The starting design was an 80-residue minibinder that lay with its third and fourth helices against a mostly helical surface of a histidine kinase from Nitriliruptoria. All structures and outcomes described here came from a structural model and remain unverified predictions.

Target sequence, possibly a single domain of the kinase: MSTTIAAILERKGHEVVTIAPEQTVSEVVAALRERGIGALVVVDGDDGVAGIVSERDVVRHLAEVGGDVLLARVADVMTTPVHTCTPQSTMDELTEQMTERRIRHLPVCEDGRLVGIVSIGDVVKERFEELHDHNRQLESYVAGSY

Starting binder sequence: MSEELDEFFASIDDPSQRRMLEDVAREAQERFPNISPRELRRDLKLLELALDAASDGDGDMSEYVEQFAAAIRAQRAASI

Modelled complex:
């Protein structure tokens, strides 16, 4: 039975850190460092999720424009368009989305509202726990029955 | 090796990553010949994506990659 994104969010928490498109890359770097996270969801007022901006985006643009990247606007460096998922999405669906599109972070939206974010680290951790639980169940069955 | 796994390995451009993923798959299949190729492919795809993140400097992912690879190998070894 596939784990849902809702279950992952219950385990990791629903916190999502956002930033506006008109803010600067300097503010992105500060937020990523302070929170110890790899990406921020870009939210544009009433328009909802506008994009994702990550360490990877900053590094890519740093190579192009040097230190001036810190003065750039989030809108100019963010990854867009952005793909999202829902709390009812399954881990299998999420894995397919992430691998086919090479996505490392997916905002979770419900009824047009941002309710969380999942990363590839969250998915890998969840699958690891599933494998660990399966192995314990199998070992218990063998010890008890055979 | 199943057709689904062969297609997956053929899609991997980095020969070093492909070889590592093939070795993990081979070890899992040797331990449990009836393992589902579809489910094994799913886990290997996740491992590939985690390897990419680690190679881009995601330090947290670097530590987890080895644990995940070991869990994939051991899911059948622990049952023996």
């Amino acid at each position: 039975m596939s784990t849902t994104i809702a279950a992952i969010l219950e385990r990791k928490g629903h916190e999502v850190v956002t930033i506006a498109p008109e803010q600067t890359v300097s503010e992105v770097v500060a937020a990523l460092r302070e929170r110890g996270i790899g990406a921020l969801v870009v939210v544009d007022g009433d328009d909802g999720v506008a994009g994702i901006v990550s360490e990877r985006d900053v590094v890519r643009h740093l190579a192009e424009v040097g230190g001036d990247v810190l003065l750039a606007r989030v809108a100019d460096v963010m990854t867009t368009p952005v793909h999202t998922c829902t709390p009812q999405s399954t881990m299998d669906e999420l894995t397919e989305q992430m691998t086919e599109r090479r996505i490392r972070h997916l905002p979770v939206c419900e009824d047009g509202r941002l309710v969380g974010i999942v990363s590839i680290g969250d998915v890998v951790k969840e699958r690891f726990e599933e494998l660990h639980d399966h192995n314990r169940q199998l070992e218990s069955y063998v010890a008890g029955s055979y | 090796m199943s057709e689904e796994l062969d297609e997956f390995f053929a899609s991997i451009d980095d020969p070093s990553q492909r070889r590592m993923l093939e070795d993990v798959a081979r070890e899992a299949q040797e331990r449990f010949p009836n393992i589902s190729p579809r489910e094994l492919r799913r886990d290997l795809k996740l491992l590939e994506l985690a390897l990419d993140a680690a190679s881009d400097g995601d330090g947290d992912m670097s530590e987890y990659v080895e644990q995940f690879a070991a869990a994939i190998r051991a899911q059948r070894a622990a049952s023996i």

On binder helix 3, Leu46 and Leu49 covered a patch formed by target Met98, Thr99, Ile120, Val123 and Arg127. Around them, binder Asp43, Glu48, Asp52 and Asp56 formed salt bridges with target arginines. On helix 4, binder Tyr64 rested on target Lys125, and binder Phe68 met target Val124, Arg127 and Leu131. Each mutant carried one binder swap, made in the best design so far and compared with it.

The first mutant, p.Ala53Glu in helix 3, left predicted binding essentially unchanged. Alanine had rested against target Arg104, whereas glutamate formed a salt bridge with it and touched target Ile120. Elsewhere, binder Arg76 reached target Leu138, but binder Asp52 lost its bridge to target Arg102 and binder Met61 left target Ile120. Gains and losses may have cancelled, and the swap was not kept.

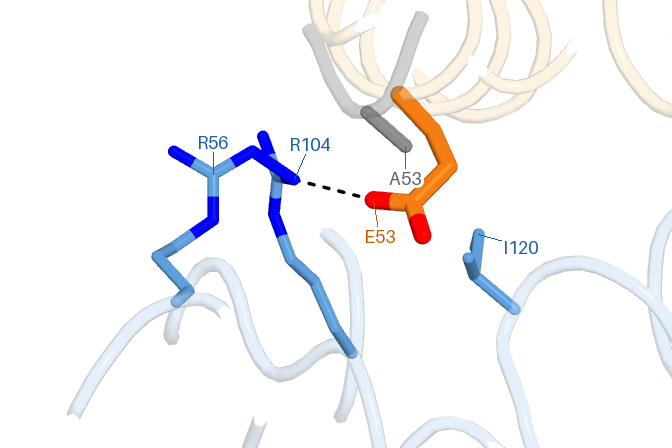
The p.Ala53Glu site, with the old side chain in gray, the new one in orange, and target Arg56, Arg104 and Ile120 in blue. Dashes in these pictures mark polar contacts in a single prediction; the text counts only contacts that most of the models share.

In helix 4, p.Ala71Tyr scored about level with the starting design. Tyrosine kept alanine's contact with target Phe128 and added target Leu131, but binder Phe68 came away from target Val124 and Arg127. The larger ring seemed to trade one patch of packing for another, and alanine stayed.

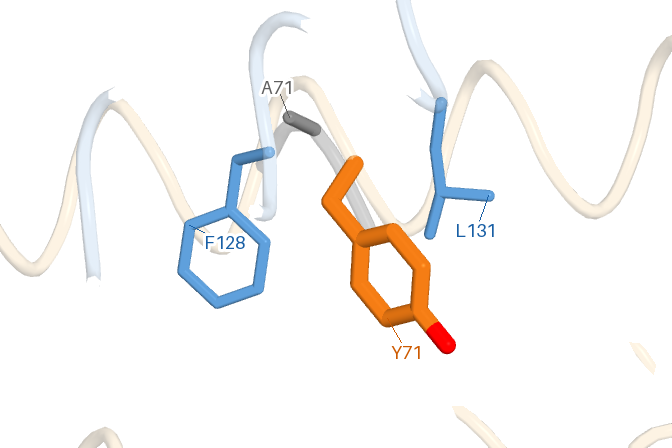
The p.Ala71Tyr swap beside target Phe128 and Leu131.

With p.Glu48Gln, the ranking again hardly moved. This helix 3 glutamate had paired with target Arg102, while the neutral amide found no lasting partner. That salt bridge therefore appeared to contribute little on balance, although glutamate was retained.

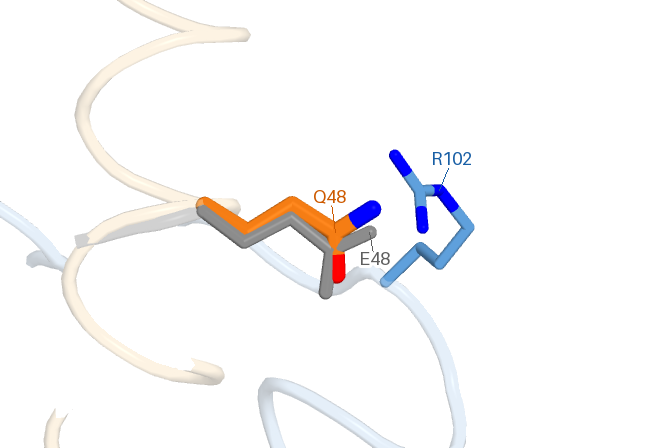
The p.Glu48Gln swap near target Arg102.

The p.Ile72Met mutant ranked worse and was dropped. Isoleucine in this helix 4 position had only grazed target Leu131, and with methionine the model could not place the binder reliably. So slight a contact did not explain the loss.

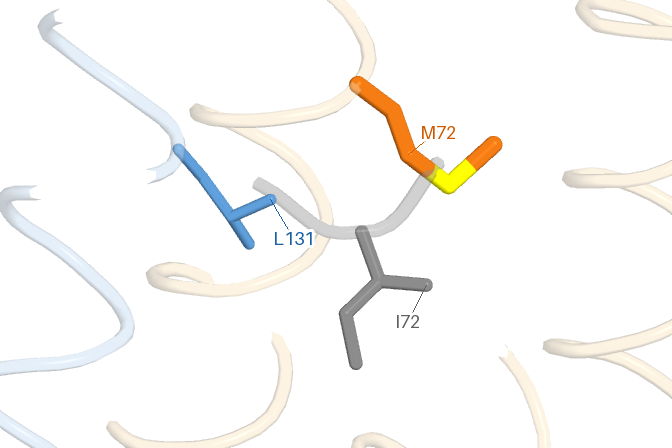
The p.Ile72Met mutant laid onto the earlier design's pose, with target Leu131.

Predicted binding was reduced by p.Phe68His. Phenylalanine had reached from helix 4 to target Val124, Arg127 and Leu131, and the mutant had no dependable binding arrangement. Histidine's smaller, more polar ring was probably a poorer match for this largely nonpolar surface.

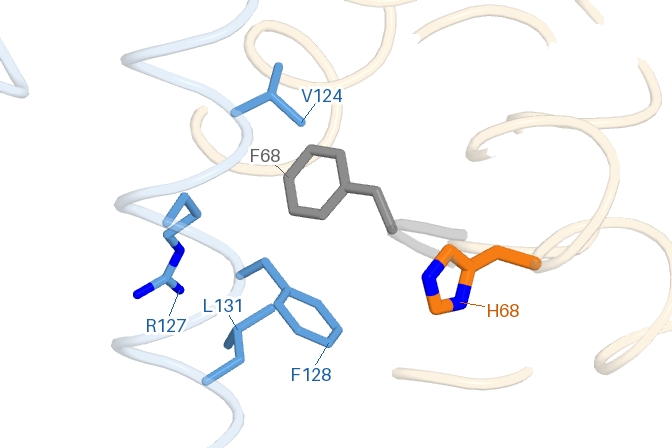
The p.Phe68His mutant overlaid on the earlier pose, with target Val124, Arg127, Phe128 and Leu131.

On helix 3, p.Asp43Phe scored below the starting design. Aspartate had lain against target Arg127 and formed a salt bridge with it. Phenylalanine replaced that complementary charge with bulk, which may be why the binder's placement became uncertain.

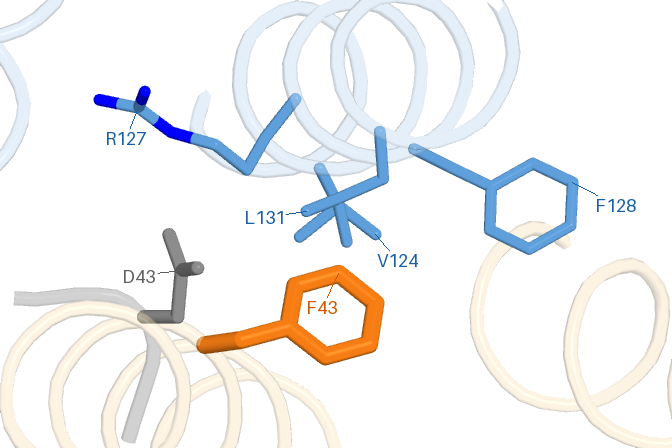
The p.Asp43Phe swap with target Val124, Arg127, Phe128 and Leu131.

The p.Leu49Met swap was expected to enhance affinity, and this mutant became the best design so far. Methionine preserved leucine's contacts from helix 3 to target Met98, Thr99 and Ile120, and extended to Arg102 and Ile103 in a target loop. Its longer, unbranched side chain plausibly followed the surface better. Binder Lys45 also gained a salt bridge to target Glu100, and binder Arg76 met target Leu138, so the benefit may not have been wholly local.

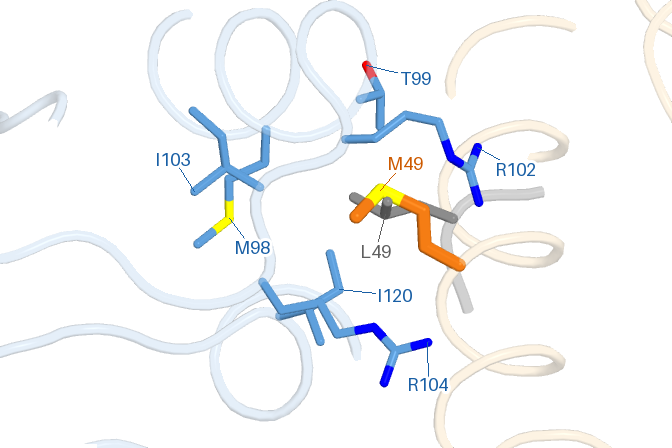
The p.Leu49Met swap among target Met98, Thr99, Arg102, Ile103, Arg104 and Ile120.

One helical turn away, p.Leu46Phe ranked far worse than the Met49 design. Leucine had nestled among target Ile120, Val123, Val124 and Arg127, and the model found no convincing fit for the mutant. A rigid aromatic ring was probably the wrong shape for that space.

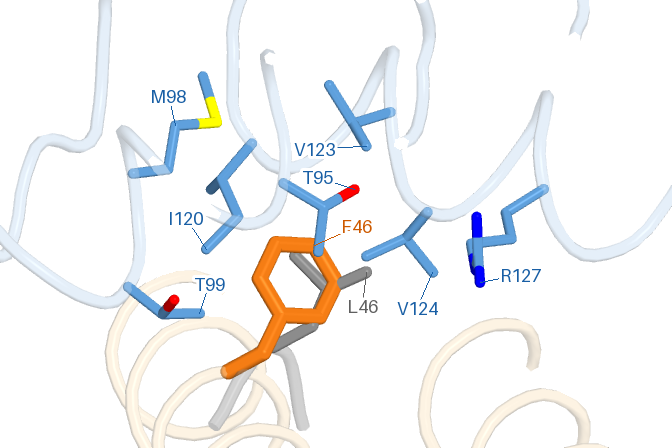
The p.Leu46Phe swap amid target residues including Ile120, Val123, Val124 and Arg127.

By the model, p.Phe68Tyr was less likely to bind. Phenylalanine in the Met49 design touched target Val124, Arg127, Phe128 and Leu131, while tyrosine left the docking in doubt. Its added hydroxyl may have been costly to bury, consistent with the histidine result.

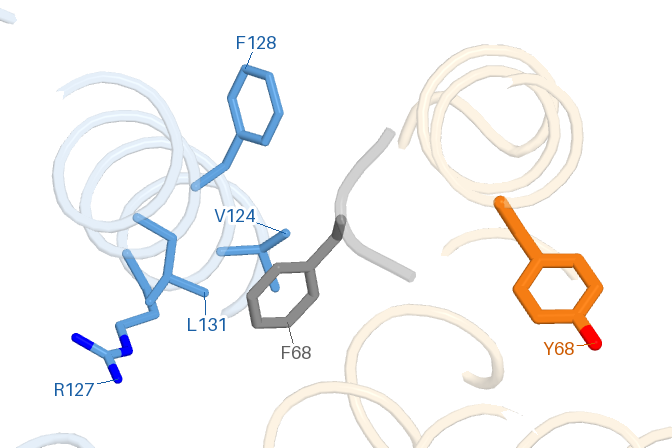
The p.Phe68Tyr mutant superimposed on the earlier pose, with target Val124, Arg127, Phe128 and Leu131.

Next door, p.Gln67Tyr greatly reduced predicted binding. Glutamine had leaned on target Phe128, and no trustworthy complex emerged with tyrosine. Aromatic rings can stack favorably, but this one may have crowded the interface; the contacts did not settle the cause.

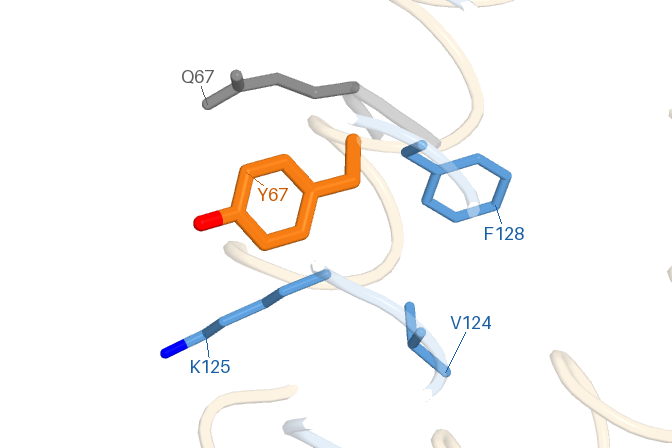
The p.Gln67Tyr swap facing target Val124, Lys125 and Phe128.

The p.Asp43His mutant scored far below the best design so far. Aspartate's salt bridge to target Arg127 gave way to a poorly defined interface. Since phenylalanine had also fared badly here, loss of the negative charge was the simplest shared explanation.

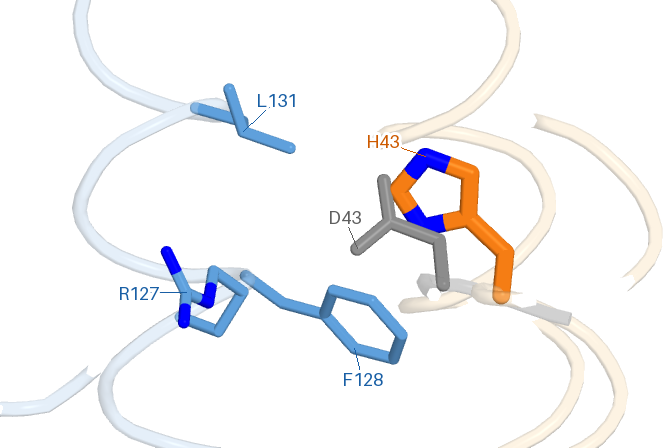
The p.Asp43His swap alongside target Arg127, Phe128 and Leu131.

Predicted binding improved with p.Arg42Lys, which was carried forward with Met49. This helix 3 arginine had bridged to target Asp92 and touched target Thr95, whereas lysine kept the positive charge but held no persistent contact with the target. The contacts did not account for the gain.

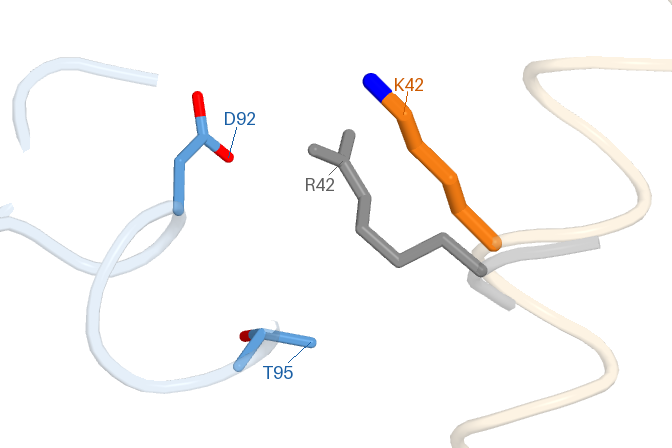
The p.Arg42Lys swap with target Asp92 and Thr95.

The p.Leu46Met swap was expected to reduce affinity sharply. Leucine had by now been in contact with target Thr95, Ile120, Val123, Val124 and Arg127, and with methionine the binder could not be positioned with confidence. Together with the phenylalanine result, this suggested that the site needed leucine's compact, branched shape as well as its hydrophobicity.

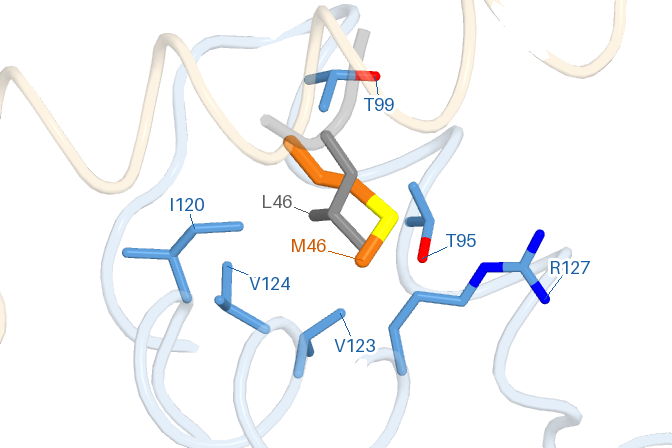
The p.Leu46Met swap among target Thr95, Thr99, Ile120, Val123, Val124 and Arg127.

In helix 4, p.Asp60Glu ranked better and joined the retained swaps. Neither side chain consistently touched the target, so contacts offered no explanation. Glutamate generally favors helices more than aspartate does, and it may have steadied the binder itself.

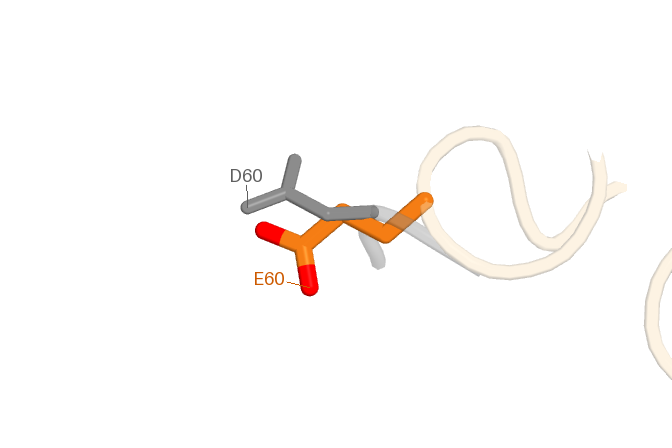
The p.Asp60Glu swap, with no target residue near enough to be drawn.

The same exchange in helix 3, p.Asp52Glu, made little difference to predicted binding and was not adopted. Aspartate had a salt bridge to target Arg102 and a backbone hydrogen bond with target Arg104. Glutamate bridged to both arginines but lacked the hydrogen bond, apparently an even trade.

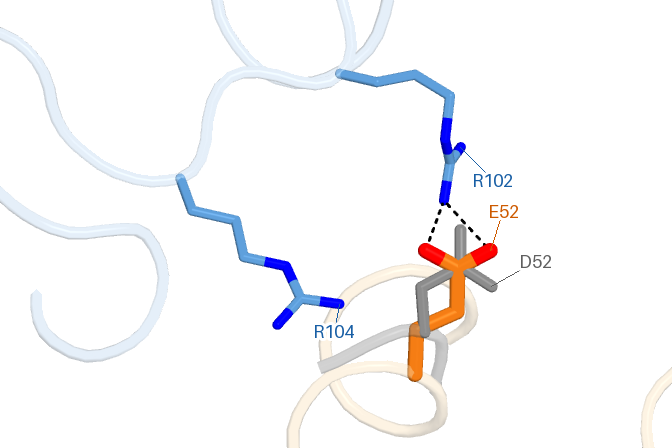
The p.Asp52Glu swap beside target Arg102 and Arg104.

The model judged p.Phe68Ser much less likely to bind. Small, polar serine presumably could not replace the ring's coverage of target Val124, Arg127, Phe128 and Leu131, and the binding mode was left unresolved.

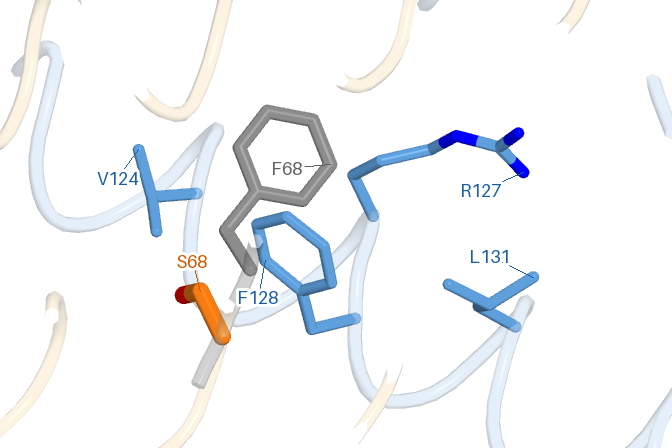
The p.Phe68Ser swap opposite target Val124, Arg127, Phe128 and Leu131.

At the same position, p.Phe68Asp ranked far worse, again without a reliable placement. Although target Arg127 was among the ring's neighbors, a possible charge pair seemed no substitute for hydrophobic packing. Binder Phe68 stayed.

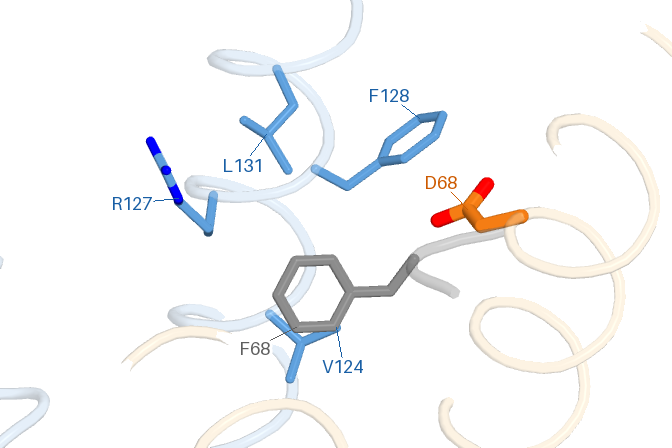
The p.Phe68Asp mutant laid over the earlier pose, with target Val124, Arg127, Phe128 and Leu131.

The p.Tyr64Leu mutant scored above the best design so far and replaced it. Tyrosine in helix 4 had touched only target Lys125, while leucine also met target Gly121 and Val124. Glycine leaves a shallow hollow on a helix, and the smaller leucine may have settled there well enough to outweigh binder Met61's lost contact with target Ile120.

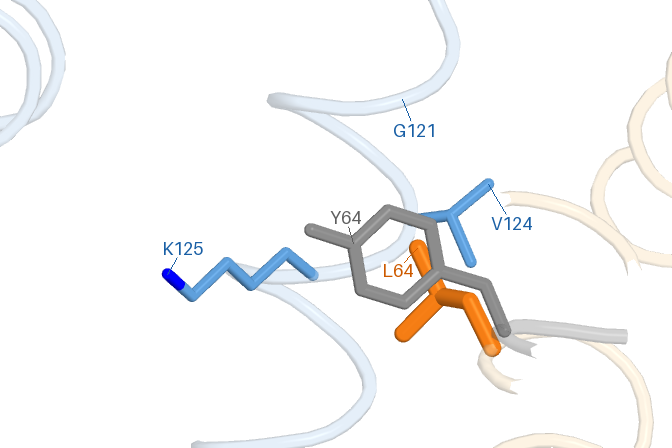
The p.Tyr64Leu swap against target Gly121, Val124 and Lys125.

The best design overall was p.Arg42Lys + p.Leu49Met + p.Asp60Glu + p.Tyr64Leu. It ranked far better than the start, and its interface was predicted with confidence.

Final binder sequence: MSEELDEFFASIDDPSQRRMLEDVAREAQERFPNISPRELRKDLKLLEMALDAASDGDGEMSELVEQFAAAIRAQRAASI

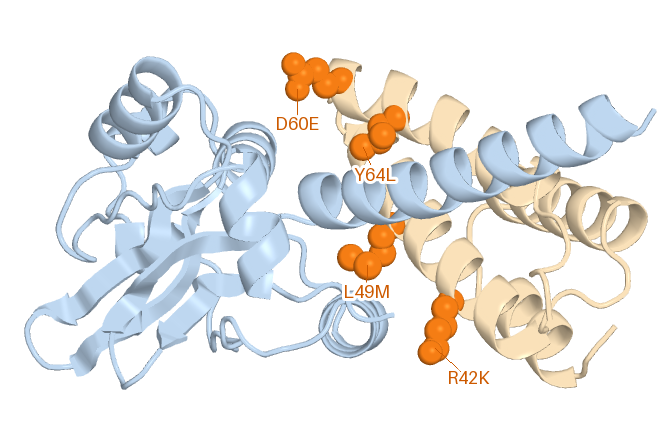
The whole final complex, with the target in pale blue, the binder in pale orange, and side chains that differ from the start as orange spheres.

For this target, the predictions favored a closely fitted hydrophobic center. On the binder, that meant branched Leu46 against target Ile120, Val123 and Val124; flexible Met49 reaching target Arg102 and Ile103; compact Leu64 over target Gly121; and nonpolar, aromatic Phe68 against target Val124, Phe128 and Leu131. Acidic binder residues faced the surrounding target arginines. Binder Asp43, paired with target Arg127, appeared important, whereas binder Glu48 tolerated losing its charge and Asp52 tolerated lengthening. Binder Lys42 and Glu60 were preferred without lasting target contacts.

The predictions argued against reshaping binder Leu46, adding polarity at position 68, replacing the acid at 43 with a ring, or introducing tyrosine at 67 or methionine at 72. New contacts at binder positions 53 and 71, which came at the cost of existing ones, brought no predicted benefit.